Student: The target is a DUF1330 domain-containing protein from Phaeobacter, and the binder is a nanobody. What is the site like?

Tutor: It spans a helix and the neighbouring strands, offering nonpolar surface, exposed backbone and some charged side chains. All the structures and outcomes here are computed predictions, untested by experiment.

Student: Here is the target sequence: MVYAYVNLPITNPDSFAAYREKAGAALAKHGVRVVTSSPQQRVIEGSRDETGVGVILEFDSTEAALGWINDEELKEVHGLRQAAGNGAITLLG

And here is the starting nanobody: QLQLVESGGGLVQAGGSMRLSCAASRNIADDQMGWHRQAPGKQRELVAKIIKDSTRYADSVKGRFTISRDNTKNTVYLQMNSLKVEDTAVYYCAAFSFDDFGNYWGQGTQVTVSS

Numbering runs sequentially along each chain, without an antibody scheme. Each design edits the parent, meaning the best nanobody so far.

In CDR2, K49 forms a salt bridge with target E58 and a hydrogen bond to the backbone of target V34, and lies against the target's positive R33. Can the K49N design out-bind the parent?

Tutor: Yes, it can, by a large predicted margin, and it becomes the parent. N49 gives up both bonds but still touches R33. Binder L46 now meets target R33 and binder S54 meets target A28, while binder R56 leaves target M1. Removing a positive charge beside R33 probably outweighs the lost bonds.

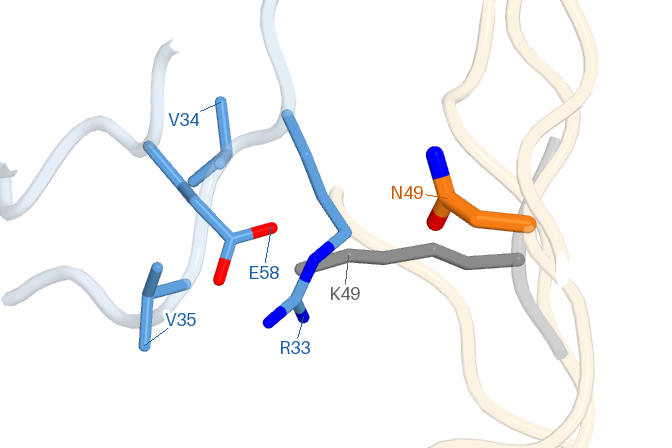
K49N with target R33, V34, V35 and E58, showing the old side chain in gray, the new one in orange and target residues in blue. In every panel, a dashed line is a polar contact in that particular model; only those that persist from model to model count as bonds in the text.

Student: Binder I51 rests on G24, L27 and A28 of the target helix. Is binding diminished with I51L?

Tutor: No, predicted binding is enhanced, and the edit is kept. L51 touches the same residues, so the contacts alone don't explain the gain. Leucine branches farther from the backbone and may fit the helix more comfortably.

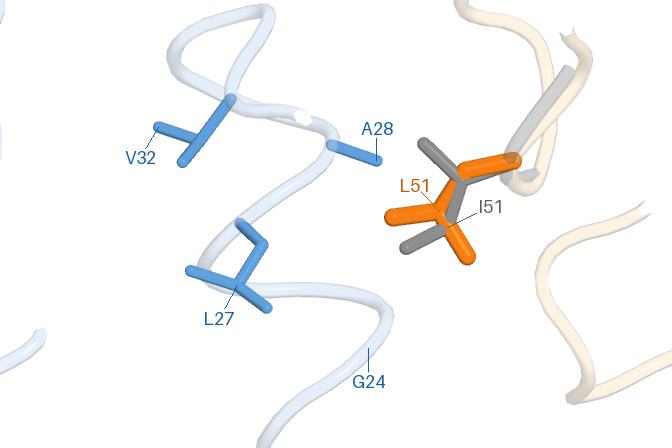
I51L beside target G24, L27, A28 and V32.

Student: Binder N49 touches target R33, and G102 in CDR3 only grazes target S37. Is N49D/G102D a stronger binder?

Tutor: Yes, stronger in the prediction, and both edits carry forward. D49 forms a salt bridge with R33, and D102 rests on target P39. R33 also gains hydrogen bonds from binder S54 and contact with binder R56. Pairing opposite charges plausibly helps, but the edits arrive together, so neither can claim the credit.

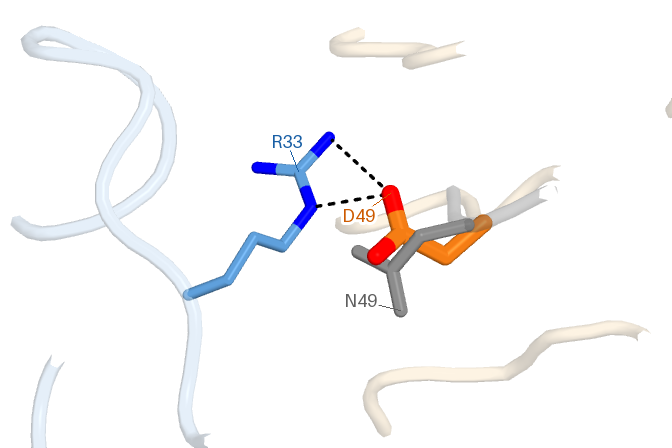
N49D beside target R33.

Student: In CDR3, the backbone of D99 hydrogen-bonds to target R20. Does D99T compromise recognition?

Tutor: No, predicted recognition is essentially unaffected, and the parent stays. T99 makes the same bond, which uses the main chain and presumably doesn't need an acidic side chain.

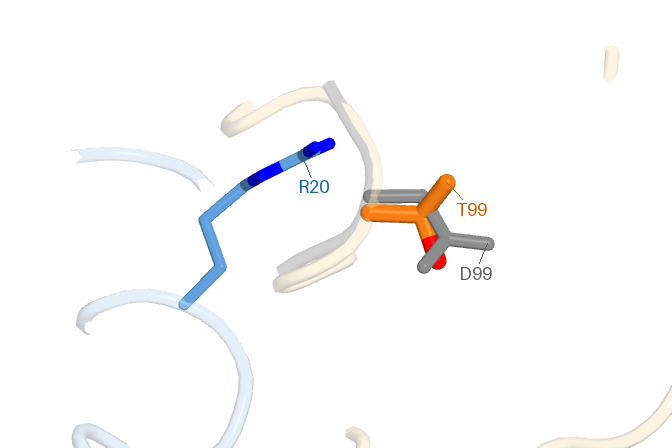
D99T beside target R20.

Student: Binder F98 lies across target A23, G24 and L27. With F98V, would the nanobody hold on more firmly?

Tutor: No, it is expected to hold far less firmly. V98 loses those contacts and merely brushes target R20. Small alanine and glycine residues leave a shallow patch that a ring can cover, and valine is probably too short to reach it.

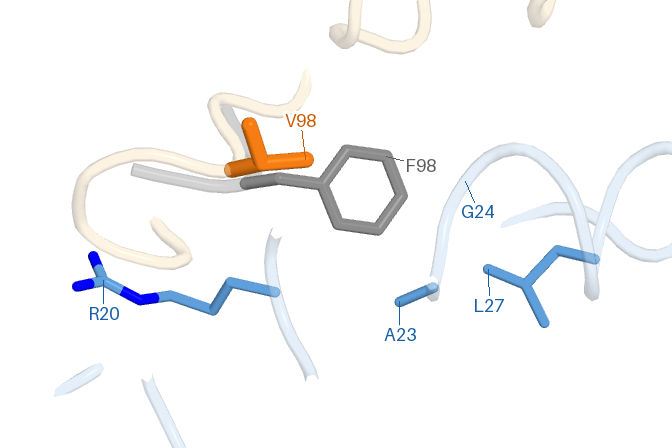
F98V with target R20, A23, G24 and L27.

Student: Binder S54 touches target A28 and hydrogen-bonds to target R33 through both its backbone and its side chain. Can S54Q out-bind the parent?

Tutor: No, the prediction is a tie, so serine stays. Q54 keeps the A28 contact and the backbone bond. The side-chain bond disappears, which suggests it contributes little.

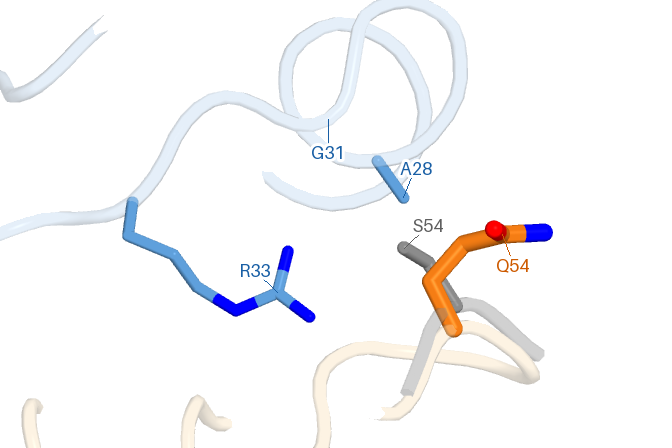
S54Q with target A28, G31 and R33.

Student: Binder F101 nestles among target F16, Y19, R20, V53 and V55, with its backbone bonded to target S37. Is binding diminished with F101L?

Tutor: Yes, computed binding is diminished. L101 retains F16, V53 and the backbone bond but loses Y19, R20 and V55. This pocket between helix and strand seems to need the larger ring to fill it.

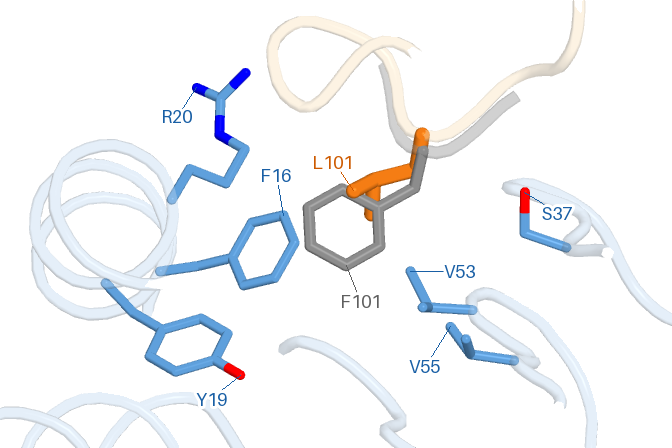
F101L among target F16, Y19, R20, S37, V53 and V55.

Student: Binder K52 leans on target A25 and A28. Is K52Q a stronger binder?

Tutor: No, it is predicted to bind about as well, and the parent stands. Q52 touches both alanines, and binder L51 picks up target R33. Lysine's charge appears unnecessary on this nonpolar patch.

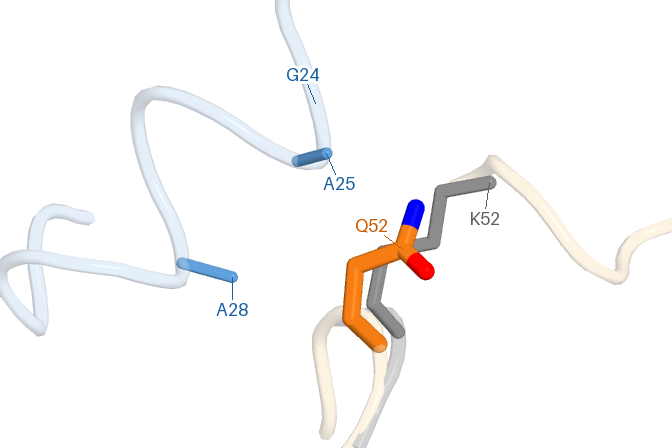
K52Q with target G24, A25 and A28.

Student: Binder I50 makes only glancing contact with target R33. Does I50R compromise recognition?

Tutor: No, modelled recognition is about the same, and the edit isn't kept. R50 also hardly reaches R33, so its charge probably sits too far away to matter.

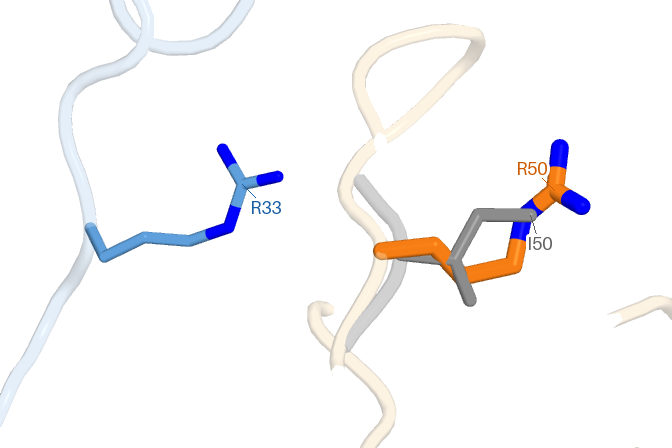
I50R with target R33.

Student: Binder L51 covers target G24, L27 and A28, while binder S54 touches A28 and bonds to target R33. Would L51V/S54Y hold on more firmly?

Tutor: No, far less firmly, by prediction. V51 keeps only A28. Y54 lies against target A28 and K29 without the bonds to R33, and binder R56 gains target M1. Reduced helix coverage and a bulky tyrosine could both hurt, but this design alone can't separate them.

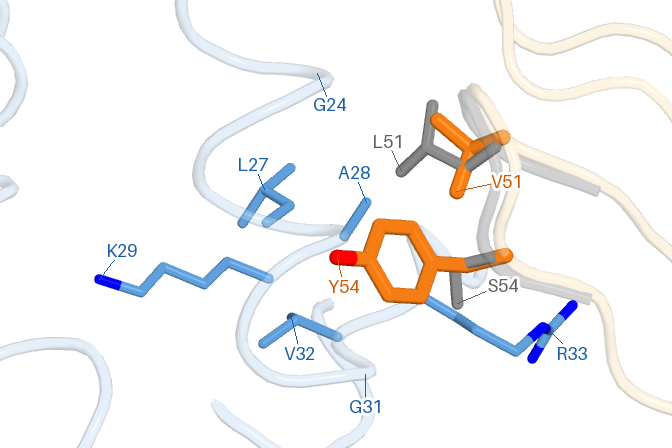
L51V/S54Y with target G24, L27, A28, K29, G31, V32 and R33.

Student: L51N puts a polar side chain where leucine meets target G24, L27 and A28. Can it out-bind the parent?

Tutor: No, its predicted binding falls short. N51 hydrogen-bonds to the G24 backbone and keeps A28 but loses L27. Binder S54 also lets go of target R33, although binder L46 touches R33 and binder R56 bonds to target G31 and D60. The new polar bonds apparently can't replace leucine's nonpolar fit.

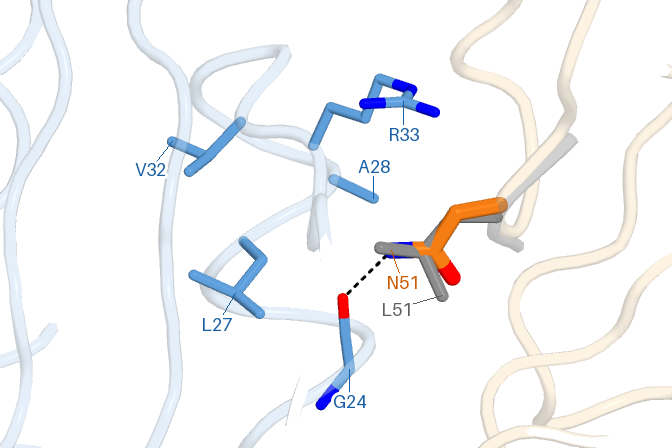
L51N with target G24, L27, A28, V32 and R33.

Student: Back at binder S54, which touches target A28 and bonds to target R33, is binding diminished with S54E?

Tutor: No, it is undiminished in the prediction, though no better, so the parent stays. Like glutamine, E54 keeps A28 and the backbone bond to R33. It forms no salt bridge, which may be why the added charge brings nothing.

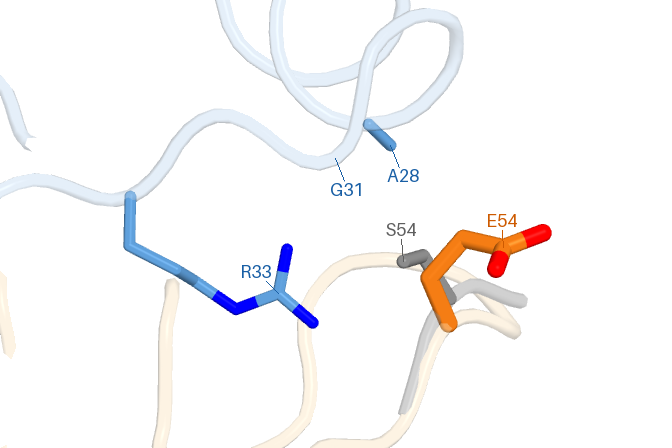
S54E with target A28, G31 and R33.

Student: In CDR1, Q32 touches target R33 and V34 and hydrogen-bonds to the V34 backbone. Is Q32W a stronger binder?

Tutor: No, it is predicted to be far weaker. The nanobody adopts a different pose, with W32 against target F16 and R20. Tryptophan probably can't fit where glutamine bonds to the strand.

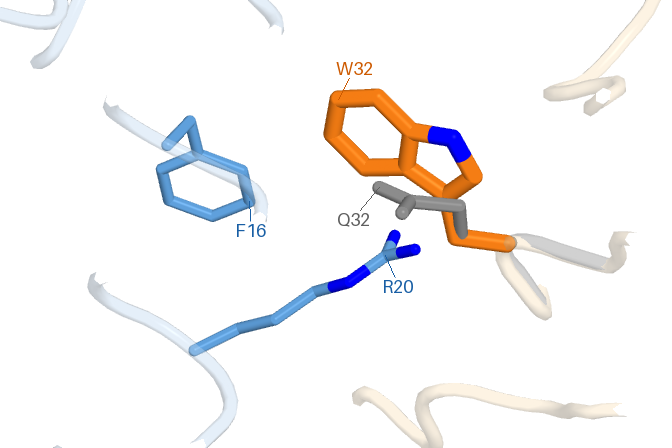
Q32W with target F16 and R20, the old binder overlaid on the new pose.

Student: What about L51V alone, replacing the leucine on target G24, L27 and A28? Does it compromise recognition?

Tutor: Yes, predicted recognition is compromised. V51 touches target G24, A28 and R33 but misses L27, as asparagine does, so reach probably matters. The loss is smaller than with L51V/S54Y, suggesting that tyrosine adds harm in that pair.

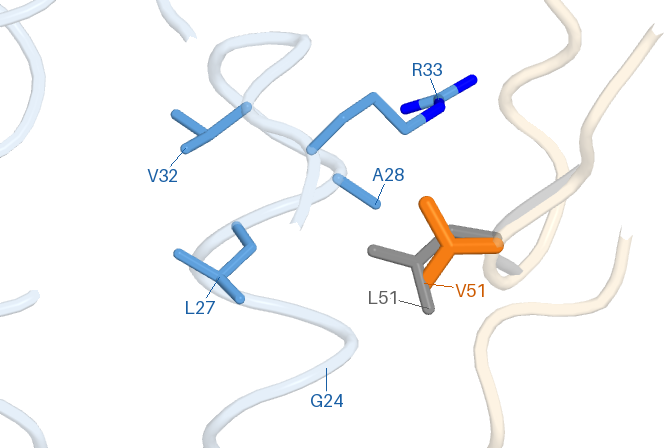
L51V with target G24, L27, A28, V32 and R33.

Student: Binder D49 lies against target R33 and forms a salt bridge with it. Would D49R hold on more firmly?

Tutor: No, less firmly, as modelled. R49 bridges to target E58 but puts positive charge beside R33, much like the original lysine. Binder Q32 and S54 lose their contacts with R33, while binder R56 gains target M1. Again, reaching E58 from here seems not to repay the repulsion.

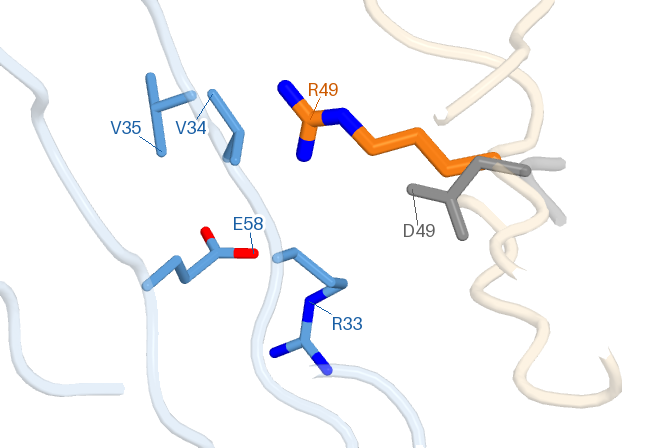
D49R with target R33, V34, V35 and E58.

Student: D49P replaces that same partner of target R33 with proline. Can it out-bind the parent?

Tutor: No, it is predicted to fall short. P49 touches R33 without a salt bridge, and binder Q32 and S54 again lose R33, while binder R56 gains target M1 and D60. The missing charge is a likely cause, though proline may also strain the backbone.

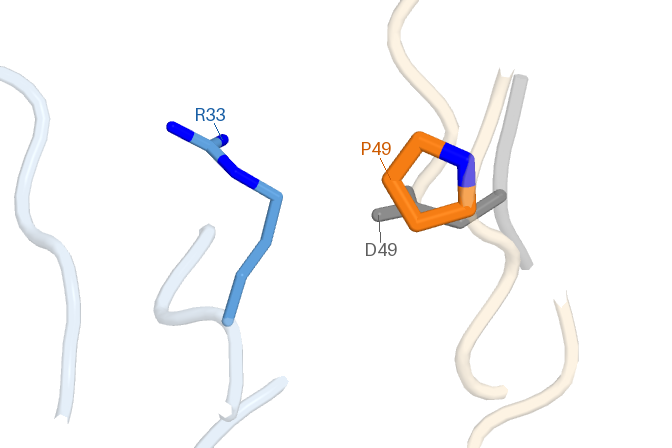
D49P beside target R33.

Student: In CDR3, N103 hydrogen-bonds to both the backbone and side chain of target S37. Is binding diminished with N103R?

Tutor: Yes, predicted binding is diminished. R103 bonds to the backbone of target V35 instead. Asparagine's short amide seems better matched to S37 than a long, flexible arginine.

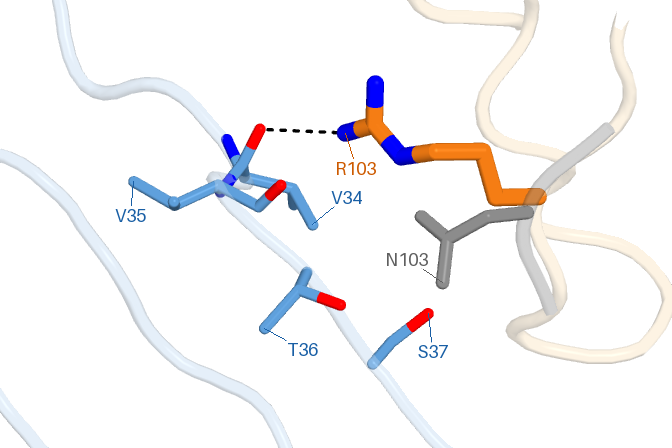
N103R with target V34, V35, T36 and S37.

Student: Binder R56 forms a salt bridge with target E58 while lying against the like-charged target R33. Is R56Y a stronger binder?

Tutor: No, it is computed to be far weaker. The pose changes, and Y56 lands on target P13 and D14. R56 supplies the parent's only salt bridge to E58, which may help hold the nanobody in position despite the nearby R33.

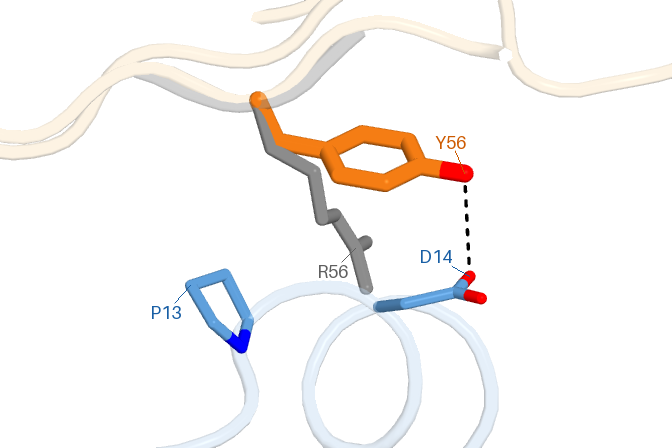
R56Y with target P13 and D14, the old binder overlaid on the new pose.

Student: Binder K52 rests on target A25 and A28. Does K52Y compromise recognition?

Tutor: No, predicted recognition is essentially unaffected, and the parent stays. Y52 keeps both alanines and adds target G24. Since lysine, glutamine and tyrosine fare alike, this position looks tolerant.

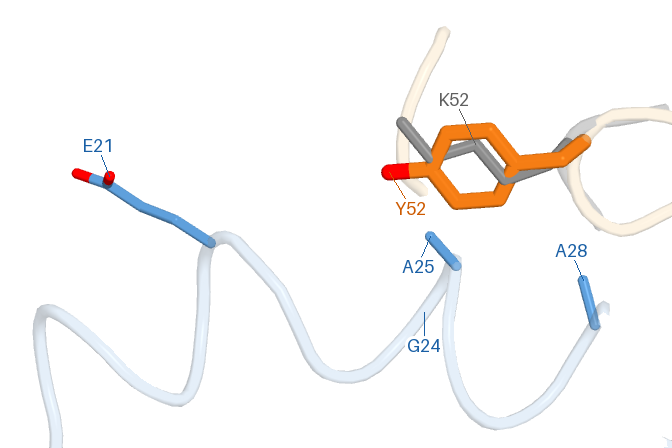
K52Y with target E21, G24, A25 and A28.

Student: Which design comes out best overall?

Tutor: The one carrying K49D/I51L/G102D relative to the start, with position 49 passing through asparagine. It is predicted to bind far better than the starting nanobody, and its interface is modelled with confidence.

Its sequence is: QLQLVESGGGLVQAGGSMRLSCAASRNIADDQMGWHRQAPGKQRELVADILKDSTRYADSVKGRFTISRDNTKNTVYLQMNSLKVEDTAVYYCAAFSFDDFDNYWGQGTQVTVSS

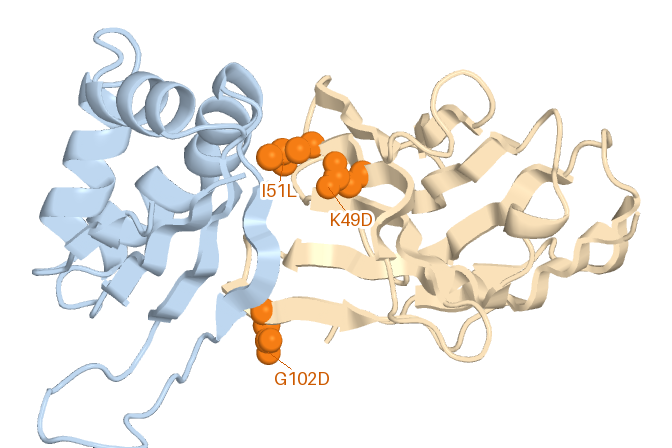
The whole final complex, with the target in pale blue, the binder in pale orange and the side chains that differ from the start as orange spheres.

Student: So what does this target want from a binder?

Tutor: The predictions favor well-fitted nonpolar side chains along its helix. Binder F98 and L51 cover the patch around target G24 and L27, and binder F101 fills the pocket between helix and strand. Along the strands they favor polar partners: binder Q32 for the backbone of target V34, N103 for target S37, D49 for target R33 and R56 for target E58. Binder D102 touches target P39, though its separate value is unknown.

Binder positions 50, 52 and 99 accept the replacements tried, and 54 accepts glutamine or glutamate. The predictions argue against positive charge or proline at 49, short or polar residues at 51, smaller side chains at 98 and 101, arginine at 103, bulky aromatics at 32 and 56, and probably tyrosine at 54.